The target was a HicB-like antitoxin of toxin-antitoxin system domain-containing protein from Stomatobaculum.

Target sequence: MSRYAYPTIFTPEAEGGYSVHFPDLQSCYTCGDTLTDAIYMAEDVLAFTLFGFEQENTTPPVPSEHLTAPAGSFVNWILGNTIWYRKREECRKRKEAKENAQKS

Starting nanobody, numbered sequentially along the chain: QVQLQESGGGLVQPGGSLRLSCAASGFTLRYHSMYWVRQAPEKGLEWVSTIDGYRGNTYYKDSVKGRFTVSRDNAKNTLYLQMNSLKPEDAAQYYCATSRWDGEEWRDYRGQGTQVTVSS

In silico complex, binder last:
Amino acid sequence: MSRYAYPTIFTPEAEGGYSVHFPDLQSCYTCGDTLTDAIYMAEDVLAFTLFGFEQENTTPPVPSEHLTAPAGSFVNWILGNTIWYRKREECRKRKEAKENAQKS
Amino acid sequence: QVQLQESGGGLVQPGGSLRLSCAASGFTLRYHSMYWVRQAPEKGLEWVSTIDGYRGNTYYKDSVKGRFTVSRDNAKNTLYLQMNSLKPEDAAQYYCATSRWDGEEWRDYRGQGTQVTVSS
Repeated sequence: MSRYAYPTIFTPEAEGGYSVHFPDLQSCYTCGDTLTDAIYMAEDVLAFTLFGFEQENTTPPVPSEHLTAPAGSFVNWILGNTIWYRKREECRKRKEAKENAQKS
Repeated sequence: QVQLQESGGGLVQPGGSLRLSCAASGFTLRYHSMYWVRQAPEKGLEWVSTIDGYRGNTYYKDSVKGRFTVSRDNAKNTLYLQMNSLKPEDAAQYYCATSRWDGEEWRDYRGQGTQVTVSS
């Protein structure tokens, strides 16, 4: 399975835009200048993070289903898909294998 | 298991430079946010710098901004801290650290540290 969903805290910033963090996933955070950009970036950072768990064969934390956001913030459920990071890593490995096979 | 080993500390004159290294084993450094923290005698731990796993963005404590540079070499699974224009207040035991999910809980990991001494 390559798709995961996690609840996410979006915090509007005084200067515009949003900061984003995932309470279940330490160090999983990003931002965006608009809500749309913040959602796009949240999907990407989630995909990266879950891909890291896949690469290390670690079962990720269970998503919190009852997350409550602090005042001034709100919860978004974000879908992350690891397929693009997986394909990028497969391409990198094939390129490395071809380069190693051509060396003598 | 997860291990972090710092090296590169030493004695340097004010204004001098040092490069610290942190060799990671038991996990892939690239997927994790990595931190440098420091502790002077009889003081608490103080955050110095972070490099995140996602896109490699870097962050610095204000007092070291412009003088210190955090970086990583993913092929060597090693974190670095380049310290320039060192001041006496930078003297401390320096540690690299990370927080990692072990399958049941988030755990903090830290090496044994490397000593930086600044004296004239």

All structures and outcomes were computed, and no judgment of binding was tested by experiment.

The first variant, F27R+Y31E in CDR1, ranked far lower than the starting design and could not be placed reliably on the target. Binder F27 had only grazed target E56, but Y31 had rested on a helical patch formed by target F48, F51, G52, Q55 and E56. Glutamate was probably ill suited to this partly nonpolar surface with its acidic edge.

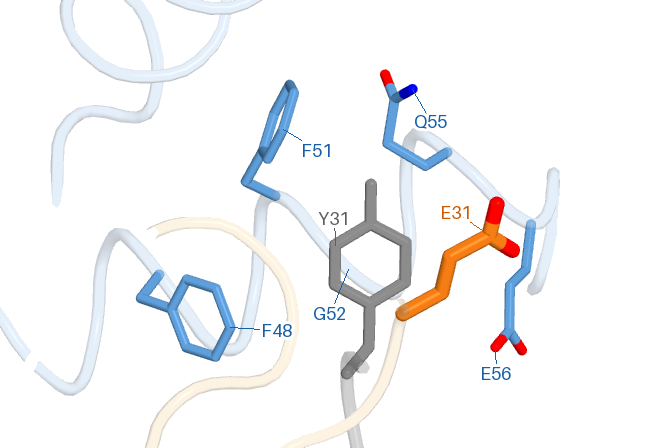
Y31E is shown near target F48, F51, G52, Q55 and E56, with the old side chain gray, the new one orange and the target residues blue. Only one of the repeated predictions is pictured each time, with dashes for its possible hydrogen bonds; the text counts only contacts that most of the models share.

For T28Y+Y31H, the predicted effect was strongly negative. No dependable pose emerged to show what became of the backbone hydrogen bond from binder T28 to target E56. The smaller, more polar histidine may have covered the helical patch poorly, although the bulk added at position 28 could also have interfered.

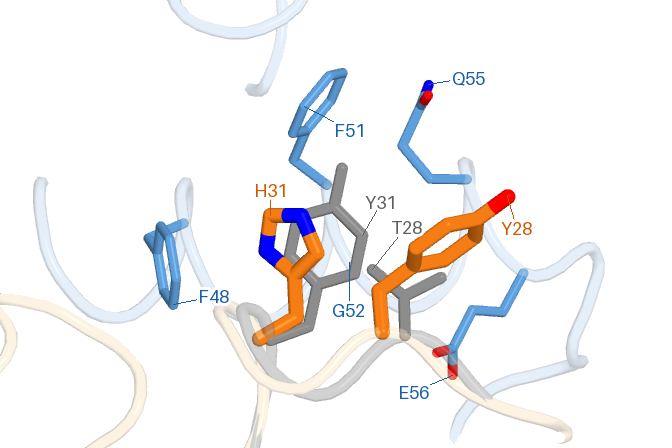
Y31H and T28Y are laid onto the earlier pose near target F48, F51, Q55 and E56.

T28S+Y35F+G53D was expected to be a weaker binder. In CDR1, S28 lost the backbone hydrogen bond to target E56, and F35 lacked the hydroxyl that had bonded to target S27. Binder Y31 also stopped packing against E56. In CDR2, D53 pressed against target F48, a new contact that probably offered little because it set a charge against a nonpolar ring.

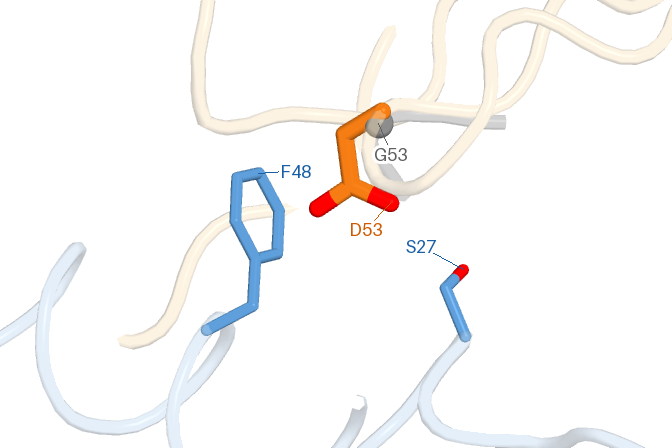
G53D is shown with target S27 and F48.

Y31H+G103S+W106R ranked far lower, and its binding mode was uncertain. Besides altering the ring on the helical patch, it removed CDR3 W106, which had lain against target L25, Q26 and P61 and bonded to the backbone of D24. Binder G103 had made only marginal contact, so the two aromatic replacements were the likelier causes.

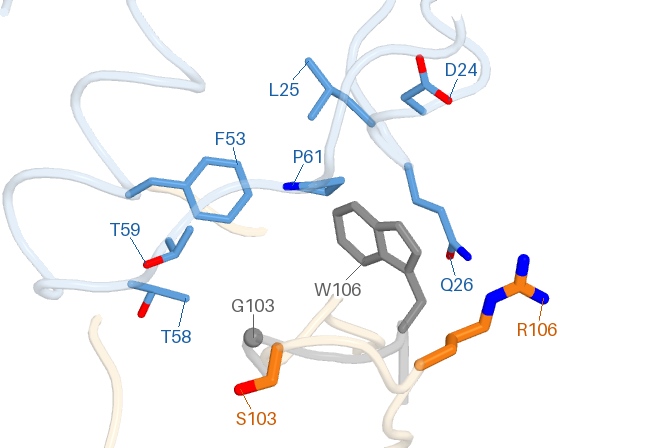
W106R and G103S are laid onto the earlier pose near target L25, Q26, T58, T59 and P61.

The predicted effect of F27H+Y31R+S99T was strongly negative, again without a reliable pose. CDR3 S99 had formed a hydrogen bond with target Q26, which a branched threonine might have disturbed. Every variant so far with a charged residue or histidine at binder position 31 had fared badly, suggesting a need for a more hydrophobic ring, though none had tested that position alone.

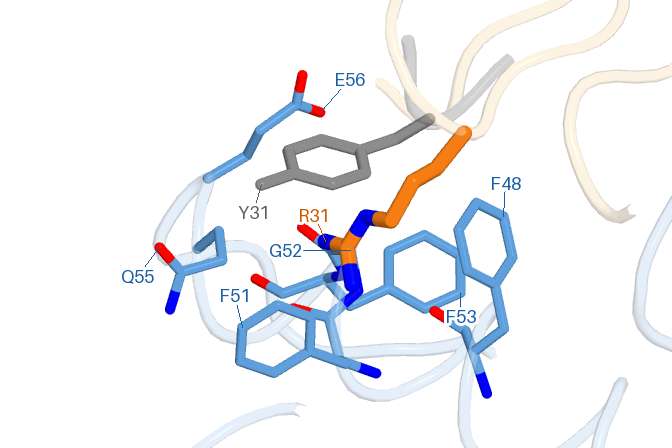
Y31R is laid onto the earlier pose near target F48, F51, Q55 and E56.

T28I ranked higher and became the working design. Isoleucine kept the backbone hydrogen bond to target E56 and added packing against Q55 and E56, plausibly by covering the nonpolar stems of those side chains. This apparently outweighed two losses elsewhere, the contact of binder Y31 with target E56 and the salt bridge from binder R55 to target D44.

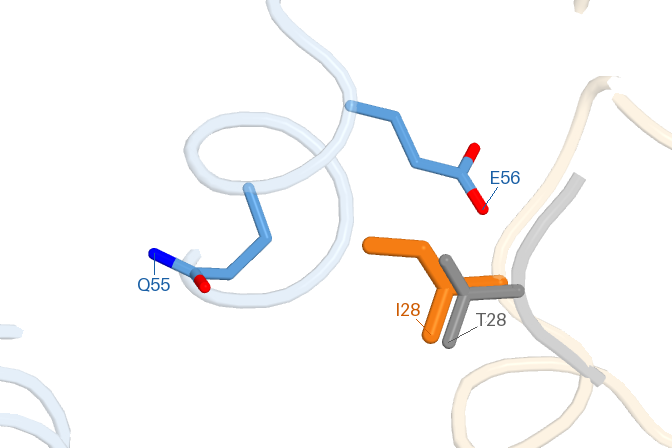
T28I is shown beside target Q55 and E56.

Y31F+W101Y was expected to be a stronger binder, and both mutations were carried forward. F31 covered target F48, F51, G52 and Q55 as tyrosine had, so the hydroxyl appeared dispensable. In CDR3, Y101 retained the packing against target F53, P60 and P61 but lost a hydrogen bond to the T59 backbone, while binder R100 gained one to target T58. The smaller ring may have let the loop settle better, but neither mutation could be credited separately.

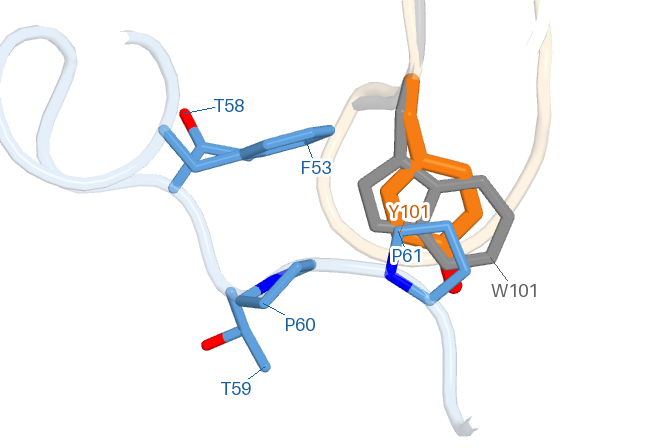
W101Y is shown among target F53, T58, T59, P60 and P61.

I28T+S99D ranked far below the working design. Restoring threonine gave up the packing against target Q55 and E56, and D99 lost the serine's hydrogen bond to target Q26. The drop was larger than the earlier gain from isoleucine, suggesting that the poorly partnered carboxylate carried its own cost.

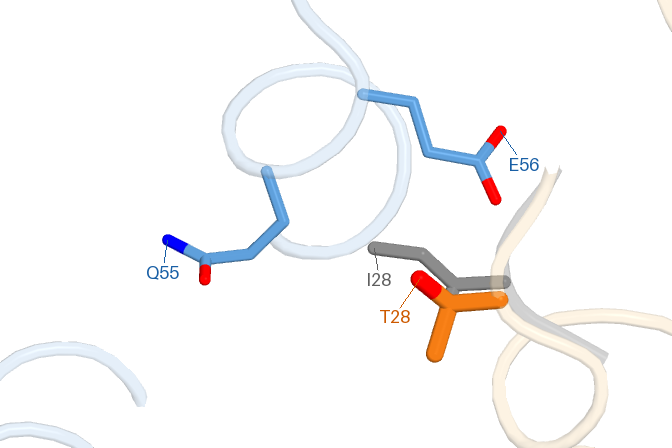
I28T is shown beside target Q55 and E56.

For S33N in CDR1, the predicted effect was neutral, and the mutation was not kept. Serine had only skirted target S27 and Y29, whereas the longer asparagine lay against S27 and bonded to its backbone. The new bond may merely have repaid the cost of removing water from the amide.

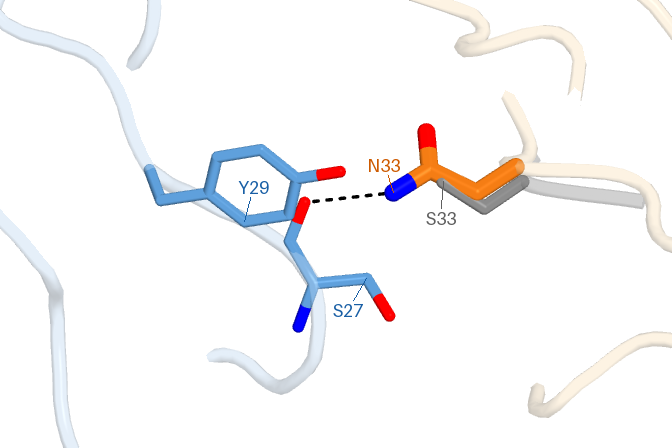
S33N is shown with target S27 and Y29.

F31Y+Y54M+D102G was expected to be a much weaker binder and yielded no trustworthy pose. Tyrosine had been tolerated at position 31 before, which pointed to the other mutations. CDR2 Y54 had nestled against target M41, D44, V45 and F48 and bonded to D44, and methionine offered neither its ring nor its hydroxyl. Binder D102 had scarcely met the target, but glycine could have loosened CDR3.

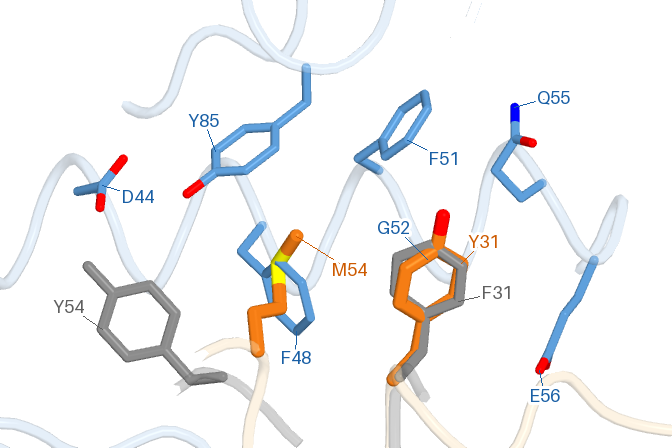
F31Y and Y54M are laid onto the earlier pose near target D44, F48, F51 and Q55.

H32K+Y54I ranked far lower. In CDR1, K32 formed a salt bridge with target E56 in place of the histidine's hydrogen bond and packing. I54 still reached target V45 and F48 but no longer M41 or D44, and binder R55 also left M41. The new charge pair apparently could not compensate for thinner coverage of the helix.

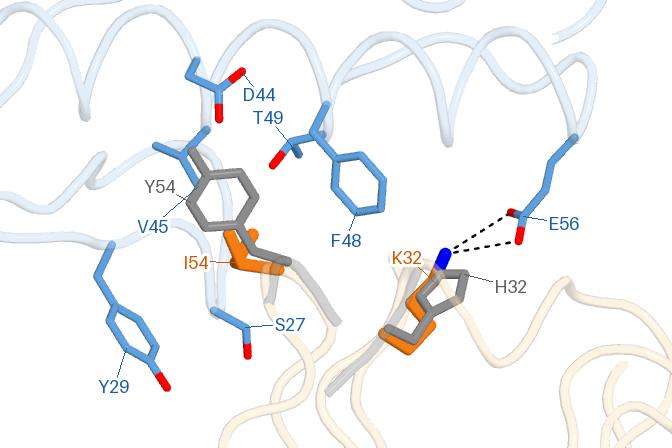
Y54I and H32K are shown with target D44, V45, F48 and E56.

I28P+S33D+R100K had a strongly negative predicted effect. Proline, which has no backbone NH, lost the hydrogen bond to target E56 as well as the packing against Q55. K100 preserved the arginine's salt bridge to target E56 but not its bond to T58. Although D33 gained a hydrogen bond to target Y29, binder Y35 and R55 lost their respective contacts with target S27 and M41.

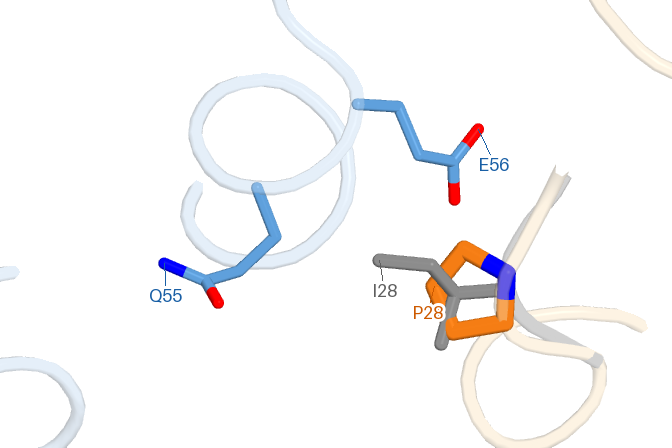
I28P is shown beside target Q55 and E56.

With D52S+Y101N+G103R, the nanobody was expected to be a much weaker binder, and its position on the target was unresolved. Binder D52 and G103 had been peripheral, whereas Y101 had covered target F53, P60 and P61. A small polar amide probably matched that nonpolar surface poorly, and arginine in place of glycine may also have strained CDR3.

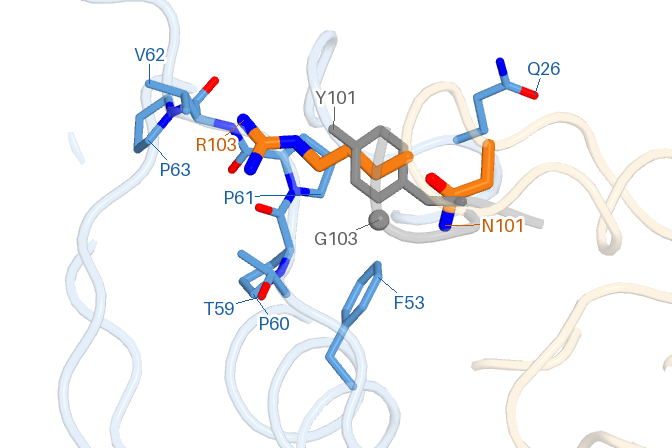
Y101N and G103R are laid onto the earlier pose near target F53, T59, P60 and P61.

Y35S+W106N ranked far lower. S35 no longer reached target S27, and N106 kept only a glancing contact with target Q26 where tryptophan had spanned L25, Q26 and P61. The nanobody shifted, and its R100 lost the bond to target T58, suggesting that one or both large rings had helped to set its orientation.

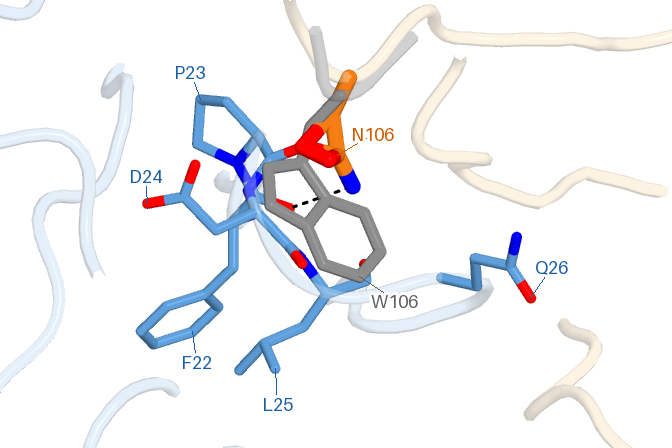
W106N is shown near target D24, L25 and Q26, with the old binder laid onto the new pose.

The predicted effect of Y54H+R100S+W106Y was negative. H54 kept the hydrogen bond to target D44 and most of the packing, losing M41, while Y106 maintained the tryptophan's contacts and bonded to the backbone of target Q26. The clearest loss was at binder position 100, where the short serine replaced neither the salt bridge to target E56 nor the bond to T58.

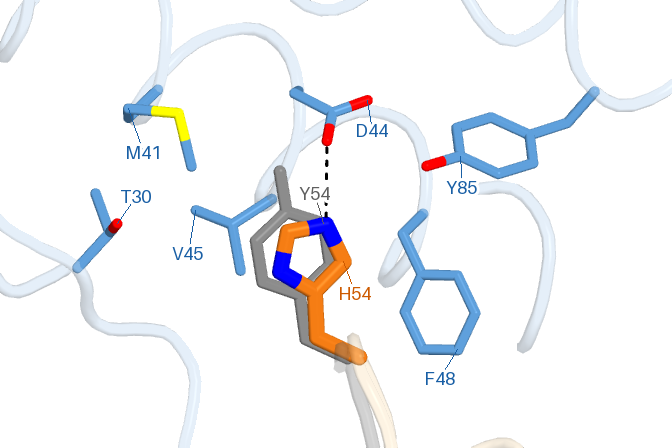
Y54H is shown among target M41, D44, V45 and F48.

H32R+Y54L was expected to be a much weaker binder. Despite its charge, R32 hardly engaged target E56, the histidine's former partner. L54, like isoleucine before it, held only target V45 and F48, suggesting that hydrophobicity alone was insufficient there. Binder W106 gained contact with target F53, but binder R55 and R100 let go of target M41 and T58, respectively.

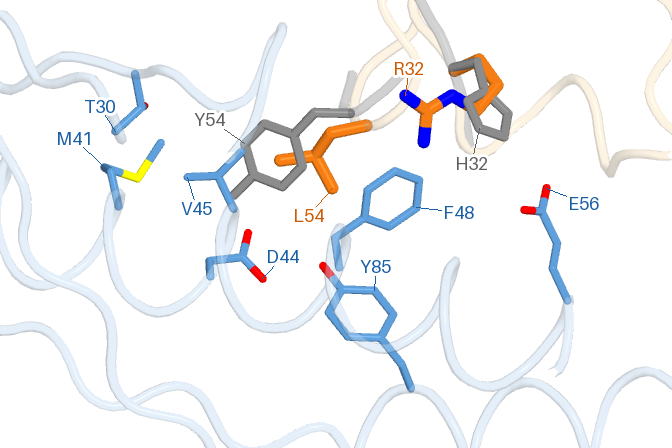
Y54L and H32R are shown with target M41, D44, V45, F48 and E56.

R30M+S33N+D52E ranked higher and became the working design. N33 now formed hydrogen bonds with target S27 and Y29, and in CDR2 the longer E52 lay against and bonded to Y29, which aspartate had only brushed. Binder Y35 lost its bond to target S27, and position 30 remained marginal beside target F48. Since S33N alone had been neutral, N33 and E52 may have cooperated, although E52 or M30 could have contributed independently.

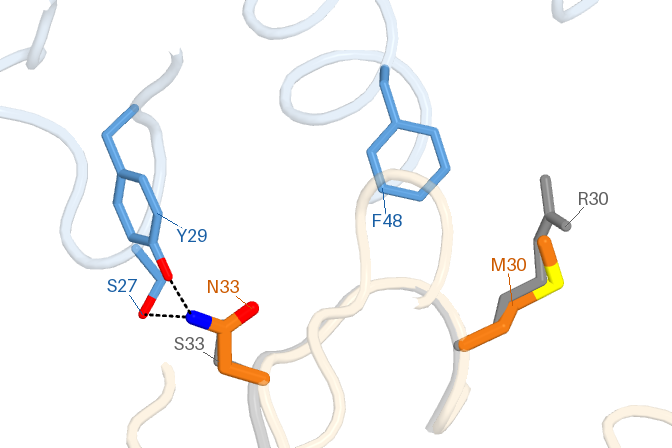
S33N and R30M are shown with target S27, Y29 and F48.

F27Y+I28N had a negative predicted effect. Binder position 27 stayed at the fringe of target E56 with either ring. N28 kept the backbone hydrogen bond but lost the packing against target Q55 and E56, consistent with the earlier preference for isoleucine over threonine.

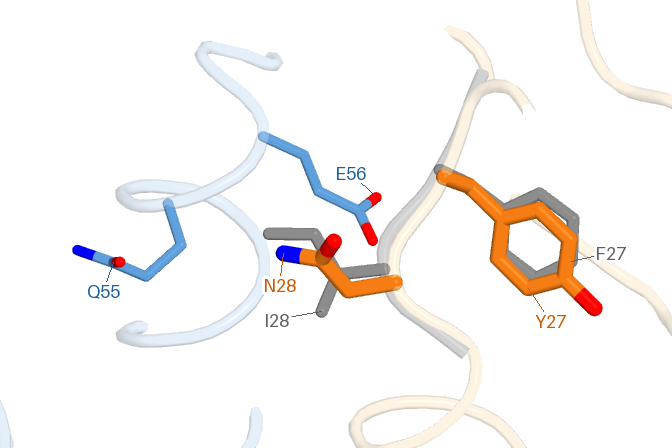
I28N and F27Y are shown beside target Q55 and E56.

The best design overall carried T28I+R30M+Y31F+S33N+D52E+W101Y. It ranked far higher than the starting nanobody, and its interface was predicted with confidence.

Final sequence: QVQLQESGGGLVQPGGSLRLSCAASGFILMFHNMYWVRQAPEKGLEWVSTIEGYRGNTYYKDSVKGRFTVSRDNAKNTLYLQMNSLKPEDAAQYYCATSRYDGEEWRDYRGQGTQVTVSS

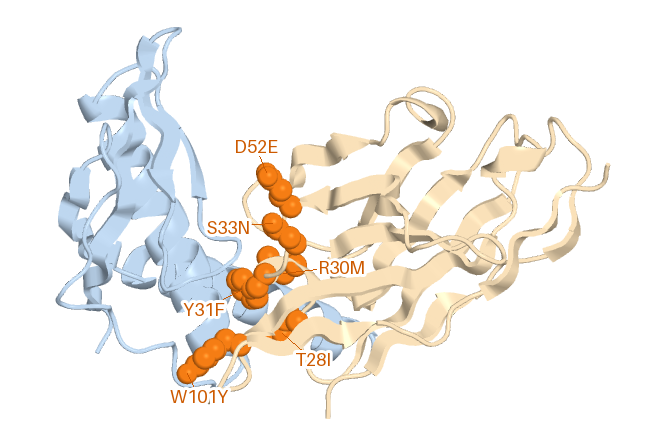
The final complex is shown with the target pale blue, the binder pale orange and the side chains that differ from the start as orange spheres.

Taken together, the predictions favored a binder with four aromatic anchors: F31 on the target helix around F48 and F51, Y54 spanning target M41 to F48 and bonding to D44, Y101 on target F53, P60 and P61, and W106 on target L25, Q26 and P61. Around target E56 they favored a nonpolar I28 with its backbone free to bond, a hydrogen-bonding H32 and a long, positive R100. Polar binder residues of suitable reach completed the site, with S99 at target Q26, N33 at target S27 and Y29, and E52 at Y29. Because most mutations came in groups, the changes to avoid were largely inferred. They were charged residues or histidine at binder position 31, nonaromatic residues at 54, 101 and 106, proline or small polar residues at 28, lysine or arginine at 32, aspartate at 99, and the loss of arginine at 100.